# Antibody Fv against a bacterial IS3/IS911 family transposase

Target sequence: MKRKWDARTKARIVLEGLMGGCVNEICRNHELRPGLYYKWRGHFLEHCHLIFEEQPRAPSQSDLAVENEKLKRLVGELTLELNKGGSLR

Starting Fv (heavy chain H: and light chain L:, each numbered sequentially): VH: QVQLVQSGAEVKKPGASVKVSCKASGYTFTMLSINWVRQAPRQGLEWMGMINLVSGYTRYAQKFKDRVTMTRDTSTSTVYMELSSLRSEDTAVYYCARLSIELSESDLPEYWGQGTLVTVSS VL: DIVMTQTPLSLSVTPGQPASISCRSSESLEDDDEDASLYWYLHKPGQPPQLLIYLATKQTSGVPDRFSGSGSGTDFTLKISRVEAEDVGVYYCMQTVGWVPTFGGGTKVEIK

Co-folded model of the target and the binder:
């Protein structure tokens, strides 16, 4: 049976491991597959900087700043190809 | 741009150790762990282990656990993989890599070193 | 460890024809987030492995549309709709649901 995990619980479990807890025991105690724990940890660590950025209204915008920078780079690369002009970044 | 540059090829005798380096440049906030994967001639890919660049936390495949040590030097952004008690079957190309295996969204590219050939022969 | 079994071991394909590679795992690769933690790589001689498909079905950026992944549970498939000369190499599936990632044994794809 698949469980629904709320965001605070995911973060707490990730922090247990990052703060020195044994991941094997953490996974056993929560009946959590190790791969899922590490997927959550990777996501947490990739995006944790967003707690220090100003957020738009929508909570789901945690990844948007990273994606926006990628899109800006792509636009700059395409502009260079089209115009043989200077870099935008 | 993240770039992983590995140390050069090595020739070793059985029973010796080898230490392969992997220097990261062009750091981005997405680069938190380095994984080591090897390819022996006529054999498939094998994941050996990983090291977290920030904490130094390591995780090793059971097959290599007693012979592999991964370390990092944060001042030079370099990771090391040391494999001891070498045997002829350890002859392989060894790769360091930033893999997507710890990401829930894999729209970020993986980064791989160029590979290091380690030859174990008597 | 989770055992990954690939079939066939090798595949010889006429250019422009489709190819299909199967990967079976010893345990379900599904997780509570409803993802299947299954990855497809292509390893060409002289190059590092290249990620083609992540989370069983998702195509990575820059990978041609002719590559597609499907499957769930323990059975997964990589399809190449039209094999081209540049597609030659060894294909591997890899799981990340267990304690350590493991690769399948590989499927060599070559041109007739």
């Amino acid at each position: 049976m698949k469980r629904k995990w709320d965001a605070r619980t995911k973060a707490r479990i990730v922090l247990e491991g990052l703060m020195g807890g044994c991941v094997n025991e953490i996974c056993r105690n929560h009946e959590l597959r190790p791969g899922l724990y590490y997927k959550w940890r990777g996501h947490f660590l990739e995006h944790c900087h967003l707690i220090f950025e100003e957020q738009p209204r929508a909570p789901s915008q945690s990844d948007l700043a990273v994606e926006n920078e990628k899109l800006k780079r792509l636009v700059g690369e395409l502009t260079l190809e089209l115009n043989k002009g200077g870099s935008l970044r | 741009q993240v770039q992983l540059v590995q140390s050069g090829a090595e020739v070793k005798k059985p029973g010796a150790s080898v230490k392969v380096s992997c220097k990261a440049s062009g750091y981005t906030f997405t680069m938190l762990s380095i994984n080591w994967v090897r390819q022996a001639p006529r054999q498939g890919l094998e994941w050996m282990g990983m090291i977290n660049l920030v904490s130094g936390y390591t995780r090793y495949a059971q097959k290599f656990k007693d012979r592999v040590t991964m370390t990092r030097d944060t001042s030079t952004s370099t990771v090391y993989m040391e494999l001891s008690s070498l045997r002829s079957e350890d002859t392989a190309v060894y790769y360091c890599a930033r893999l997507s295996i710890e990401l829930s969204e894999s729209d970020l590219p993986e980064y791989w070193g160029q590979g290091t050939l380690v030859t174990v022969s008597s | 460890d989770i055992v990954m079994t690939q079939t066939p071991l090798s595949l010889s394909v006429t250019p422009g024809q489709p190819a299909s590679i199967s990967c079976r795992s010893s345990e379900s690769l599904e997780d509570d987030d409803e993802d299947a933690s299954l990855y497809w790589y292509l390893h060409k001689p002289g190059q590092p492995p290249q990620l083609l498909i992540y989370l069983a079905t998702k195509q990575t950026s820059g990978v041609p549309d002719r590559f597609s992944g499907s499957g769930s549970g323990t059975d997964f498939t990589l399809k190449i709709s039209r094999v081209e000369a540049e597609d030659v190499g060894v294909y591997y599936c890899m799981q990340t649901v267990g304690w350590v990632p493991t690769f399948g044994g590989g499927t060599k794809v070559e041109i007739k």

Every structure and effect on binding described here came from computation, not experiment.

## CDR-L1 and the heavy-chain loops

Glutamate in place of L:Asp32 weakened predicted binding relative to the starting design. The aspartate had formed a salt bridge with target Arg3, hydrogen-bonded to Trp5 and rested against Leu36. The mutant could not be placed reliably on the target. Since the charge was unchanged, side-chain length probably mattered.

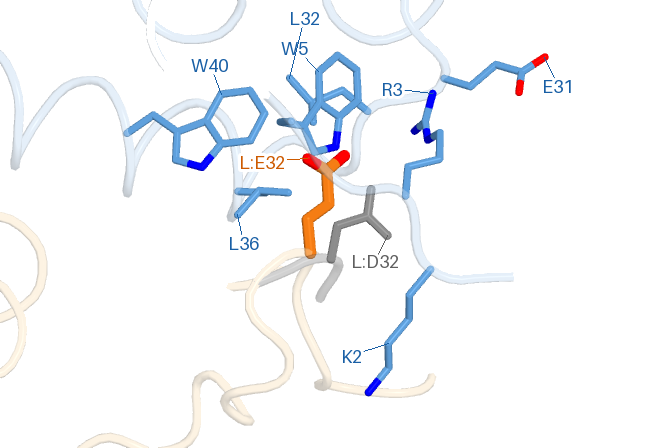
Glutamate (orange) in place of L:Asp32 (gray), overlaid on the earlier pose near target Arg3, Trp5 and Leu36 (blue). Dashes in these pictures mark polar contacts in a single prediction; the text counts only contacts that most of the models share.

With glutamate in place of H:Asn52, modelled binding was far tighter than at the start. The asparagine had made no consistent contact, whereas the longer, charged glutamate formed a salt bridge with target Arg41 and a hydrogen bond to Tyr38, a plausible source of the gain. The Fv also shifted, bringing H:Met50 against target Tyr38 and taking H:Thr30 off Glu46. This mutant became the current lead.

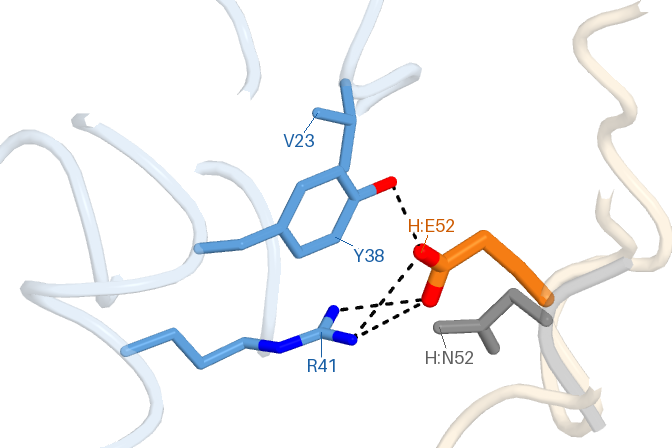
Glutamate in place of H:Asn52 near target Tyr38 and Arg41, with the previous binder overlaid on the new pose.

A mutant with lysine in place of H:Met31, tyrosine in place of H:Glu102 and glutamate in place of L:Asp33 was predicted to bind more tightly than the current lead. H:Tyr102 gave up a salt bridge to target Arg41 but lay against Gly35, Tyr38 and Lys39. L:Glu33 traded salt bridges with target Lys10 and Lys39 and a hydrogen bond to Trp40 for a backbone hydrogen bond to Lys2 and contact with Leu36. H:Lys31 only grazed target Glu46 and His49. The pose shifted again, and no substitution could be credited alone. All three were carried forward in the current lead.

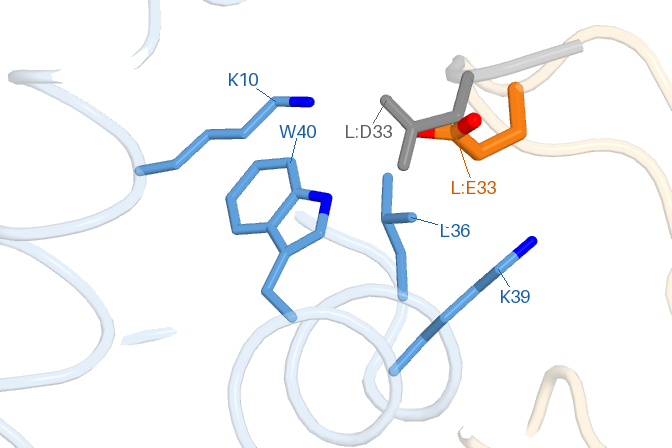
Glutamate in place of L:Asp33, with target Lys10, Leu36, Lys39 and Trp40.

## CDR-H3 and the light-chain loops

Introducing leucine in place of H:Tyr102, glutamine in place of L:Asp32 and isoleucine in place of L:Pro101 made computed binding weaker. The leucine only brushed target Tyr38 and Lys39. The glutamine lost the salt bridge to target Arg3 and the hydrogen bond to Trp5, turning toward Glu31, Leu32 and Arg33. Position L:101 stayed out of steady contact, so the other two were likelier causes.

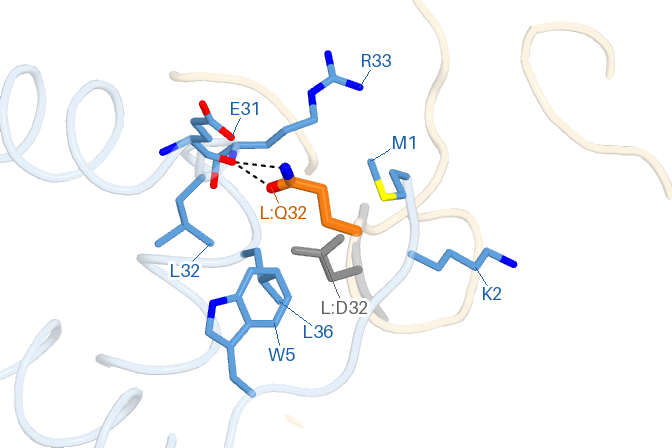
Glutamine in place of L:Asp32, with target Trp5, Glu31, Leu32 and Arg33.

Alanine in place of H:Tyr102, glutamine in place of H:Ser104 and leucine in place of L:Trp99 together lowered predicted affinity. Alanine kept almost none of the tyrosine's contacts, and glutamine lost the serine's hydrogen bond to target His43. The tryptophan had covered target Val23, Asn24, Pro34 and Tyr38, whereas leucine reached only Pro34. Any of these losses could have contributed.

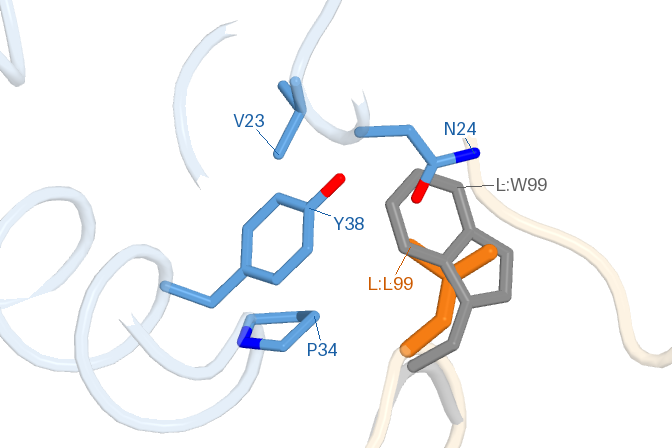
Leucine in place of L:Trp99, with target Val23, Asn24, Pro34 and Tyr38.

With phenylalanine in place of H:Tyr102, modelled binding was far looser than for the current lead. The ring still met target Gly35 and Tyr38 but no longer Lys39. This suggested a role for the hydroxyl, although so small a change in contacts did not explain so large a drop.

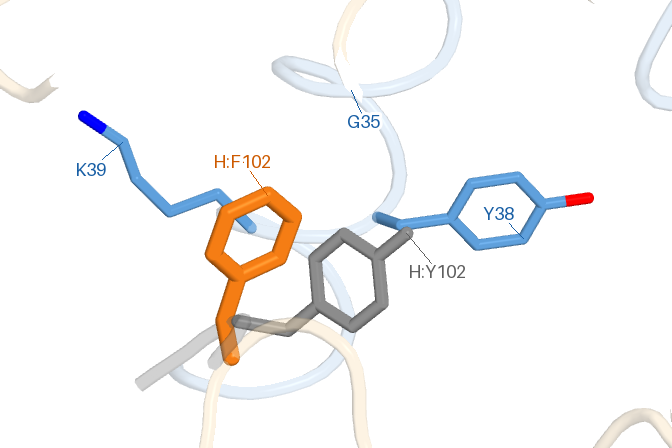
Phenylalanine in place of H:Tyr102, with target Gly35, Tyr38 and Lys39.

The mutant with glutamine in place of L:Glu33 was predicted to bind less tightly than the current lead. Glutamine stayed on target Leu36 and gained a hydrogen bond to Trp5, but lost the backbone bond to Lys2. Its neighbor L:Asp32 lost hydrogen bonds to target Trp5 and the Arg3 backbone. The neutral amide may have competed for Trp5 while reducing attraction to this basic region.

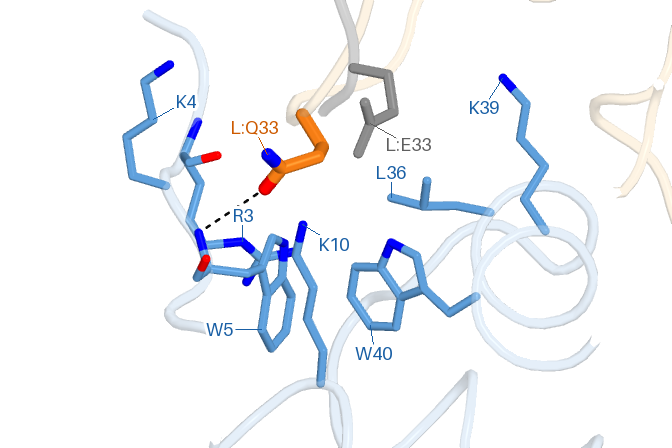
Glutamine in place of L:Glu33, with target Arg3, Trp5 and Leu36.

## CDR-L3 and CDR-H2

Putting glutamine in place of L:Gly98 made computed binding much weaker. The glycine had lightly touched target Pro34 and Gly35, and the mutant had no dependable pose. There may have been no room for a side chain, or the loop may have needed a backbone shape that favors glycine.

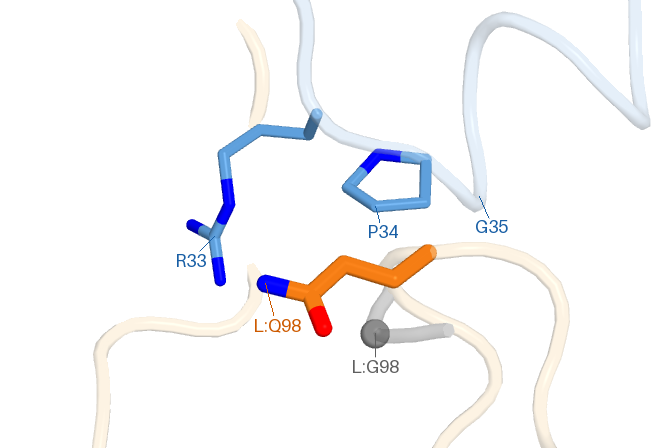
Glutamine in place of L:Gly98, overlaid on the earlier pose near target Arg33, Pro34 and Gly35.

Tryptophan in place of H:Glu52, with aspartate in place of both L:Gly98 and L:Trp99, greatly weakened predicted binding. The complex was too uncertain to show new contacts. The substitutions removed the acid paired with target Arg41, the glycine beside Pro34 and the broad ring over Val23 and Tyr38, and their effects could not be separated.

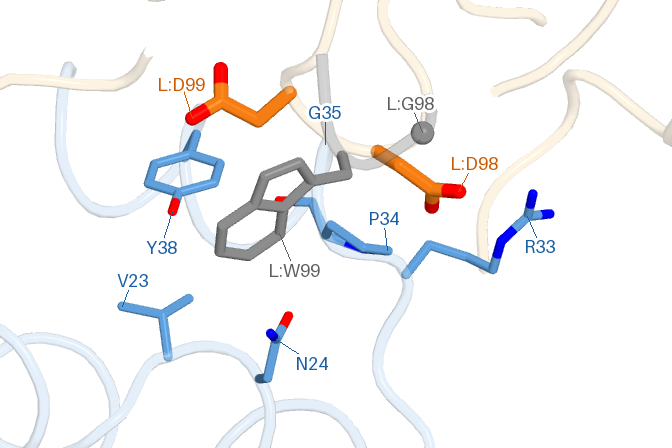
Aspartates in place of L:Gly98 and L:Trp99, overlaid on the earlier pose near target Val23, Pro34 and Tyr38.

## The target's N-terminus and the heavy-chain contacts

With lysine in place of H:Leu103, aspartate in place of H:Glu110 and glutamate in place of L:Asp32, modelled binding was looser than for the current lead. The heavy-chain positions made little or no contact before or after. L:Glu32 kept a backbone hydrogen bond with target Arg3 but lost the salt bridge and the Trp5 contacts, settling against Leu32, Arg33 and Leu36. As with glutamine, the longer side chain seemed a poor fit for the aspartate's site.

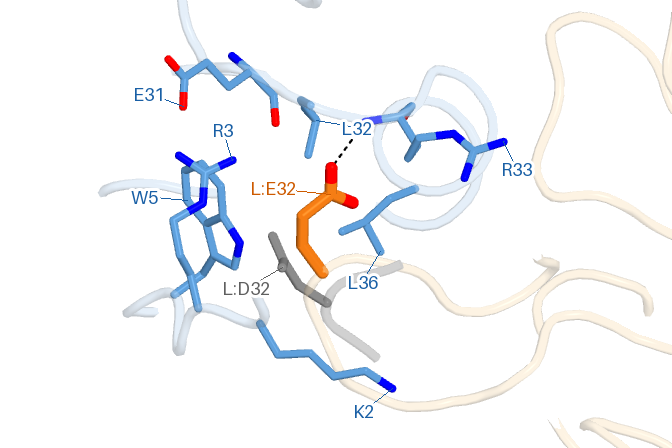
Glutamate in place of L:Asp32, with target Arg3, Trp5, Leu32 and Arg33.

A mutant with phenylalanine in place of H:Tyr57, asparagine in place of L:Asp31 and arginine in place of L:Glu33 was predicted to bind far less tightly than the current lead. Phenylalanine stayed against target Tyr38 and Arg41 but lost the hydrogen bond to Tyr38. Asparagine left target Leu36 and only skimmed Arg33, while L:Arg33 lay against target Arg3 and Lys4. Removing two negative charges and adding a positive one beside this basic stretch probably hurt, though that effect was not isolated.

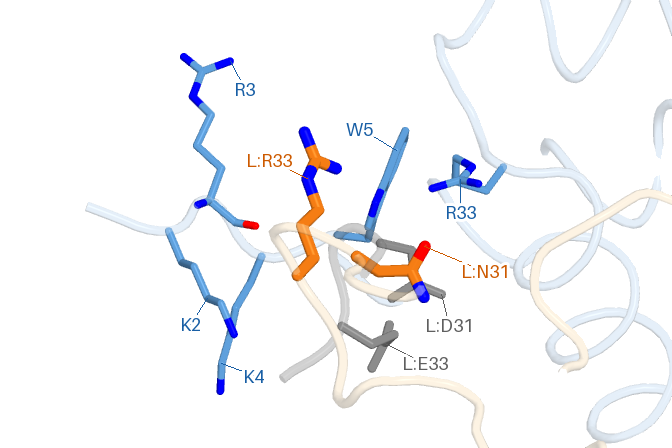
Arginine in place of L:Glu33 and asparagine in place of L:Asp31 near target Arg3, Lys4 and Arg33, with the previous binder overlaid on the new pose.

Introducing aspartate in place of L:Glu30, tyrosine in place of L:Asp32 and leucine in place of L:Trp99 made computed binding weaker. The shorter acid at L:30 lost its salt bridge to target Lys2. Tyrosine leaned on target Arg3 without the aspartate's polar bonds, and leucine again touched only Pro34. New hydrogen bonds from H:Ser104 to target Glu46 and His47 apparently did not compensate.

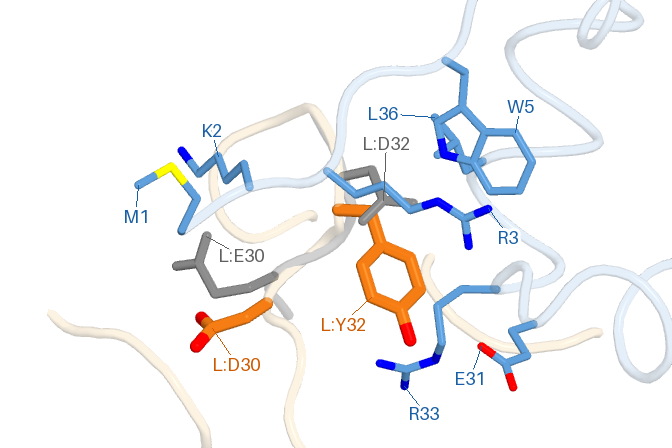
Tyrosine in place of L:Asp32 and aspartate in place of L:Glu30, with target Lys2, Arg3, Trp5 and Arg33.

## The target surface from Arg33 to His49

Leucine in place of H:Ser104, glutamine in place of L:Ser28 and tyrosine in place of L:Val97 sharply lowered predicted affinity. H:Ser104 had hydrogen-bonded to target His43, while L:Ser28 and L:Val97 had made backbone hydrogen bonds to target Arg33 and Gly35, respectively. Bulkier side chains may have crowded these close contacts, but no trustworthy pose emerged to confirm it.

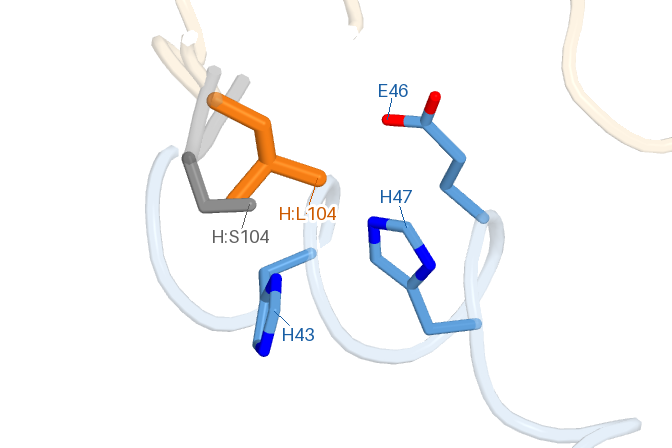
Leucine in place of H:Ser104, overlaid on the earlier pose near target His43, Glu46 and His47.

With leucine alone in place of H:Tyr102, modelled binding was looser than for the current lead. Leucine lost target Gly35 and scarcely reached Tyr38 and Lys39, although L:Ser37 and L:Thr96 gained hydrogen bonds to that lysine. Leucine also lacks a hydroxyl yet cost less than phenylalanine, so the missing hydroxyl seemed an incomplete explanation for phenylalanine's result.

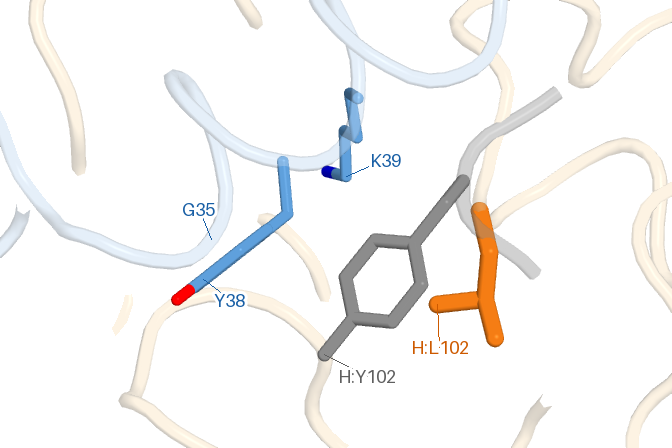
Leucine in place of H:Tyr102, with target Gly35, Tyr38 and Lys39.

The mutant with tryptophan in place of H:Ser55 was predicted to be on par with the current lead. The serine had only brushed target Arg41, whereas tryptophan lay against Leu45 and Cys48. However, H:Glu52 lost its salt bridge to target Arg41, and H:Val54 came off Leu45. Gains and losses appeared to cancel, and the substitution was not kept.

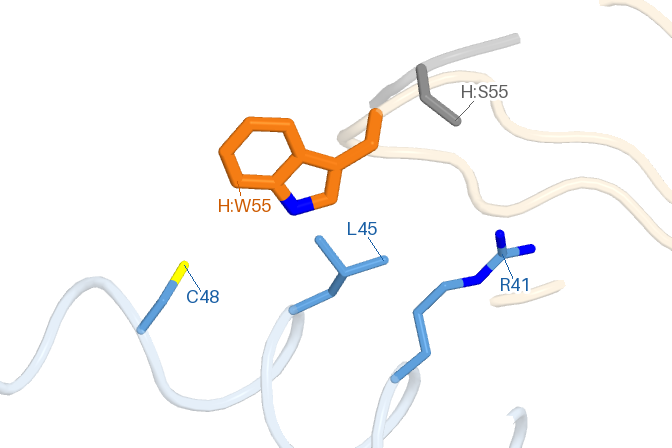
Tryptophan in place of H:Ser55, with target Arg41, Leu45 and Cys48.

## The whole interface

The best design carried H:Lys31, H:Glu52, H:Tyr102 and L:Glu33. It was predicted to bind far more tightly than the starting Fv, with moderate confidence in the modelled interface.

Final sequence: VH: QVQLVQSGAEVKKPGASVKVSCKASGYTFTKLSINWVRQAPRQGLEWMGMIELVSGYTRYAQKFKDRVTMTRDTSTSTVYMELSSLRSEDTAVYYCARLSIYLSESDLPEYWGQGTLVTVSS VL: DIVMTQTPLSLSVTPGQPASISCRSSESLEDDEEDASLYWYLHKPGQPPQLLIYLATKQTSGVPDRFSGSGSGTDFTLKISRVEAEDVGVYYCMQTVGWVPTFGGGTKVEIK

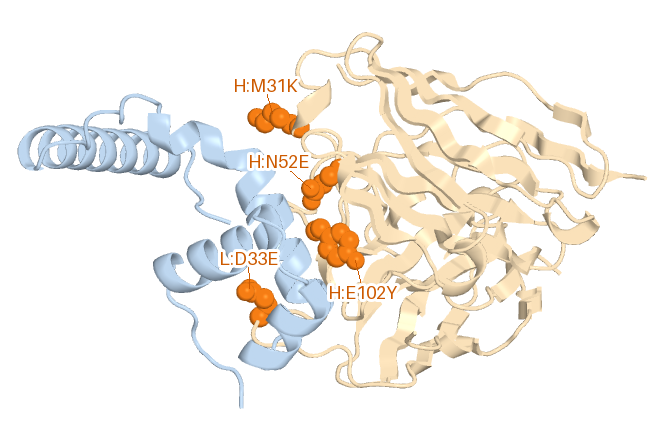
The final complex, with the target in pale blue, the binder in pale orange and the substituted side chains as orange spheres.

In the light chain, the predictions favored an acidic CDR-L1 facing the target's basic residues: L:Glu27 at Arg33, L:Glu30 at Lys2, and the short L:Asp32 at Arg3 and Trp5. Glutamate was preferred to glutamine at L:33. In CDR-L3 they favored keeping L:Val97 beside target Gly35, glycine at L:98, and the large ring of L:Trp99 over target Val23, Asn24, Pro34 and Tyr38.

In the heavy chain, the clearest predicted gain came from glutamate at H:52, paired with target Arg41. Tyrosine at H:102, along target Gly35, Tyr38 and Lys39, outperformed both phenylalanine and leucine. The models also favored keeping the hydroxyl-bearing H:Tyr57 and H:Ser104, which hydrogen-bonded to target Tyr38 and His43, although these two, like L:Glu30, L:Val97 and L:Trp99, were changed only in combinations.

The predictions argued against stripping negative charge from CDR-L1, enlarging L:Asp32 or L:Gly98, and shrinking the aromatic contacts. Even conservative substitutions, such as one extra methylene at L:32 or one missing hydroxyl at H:102, lowered expected affinity.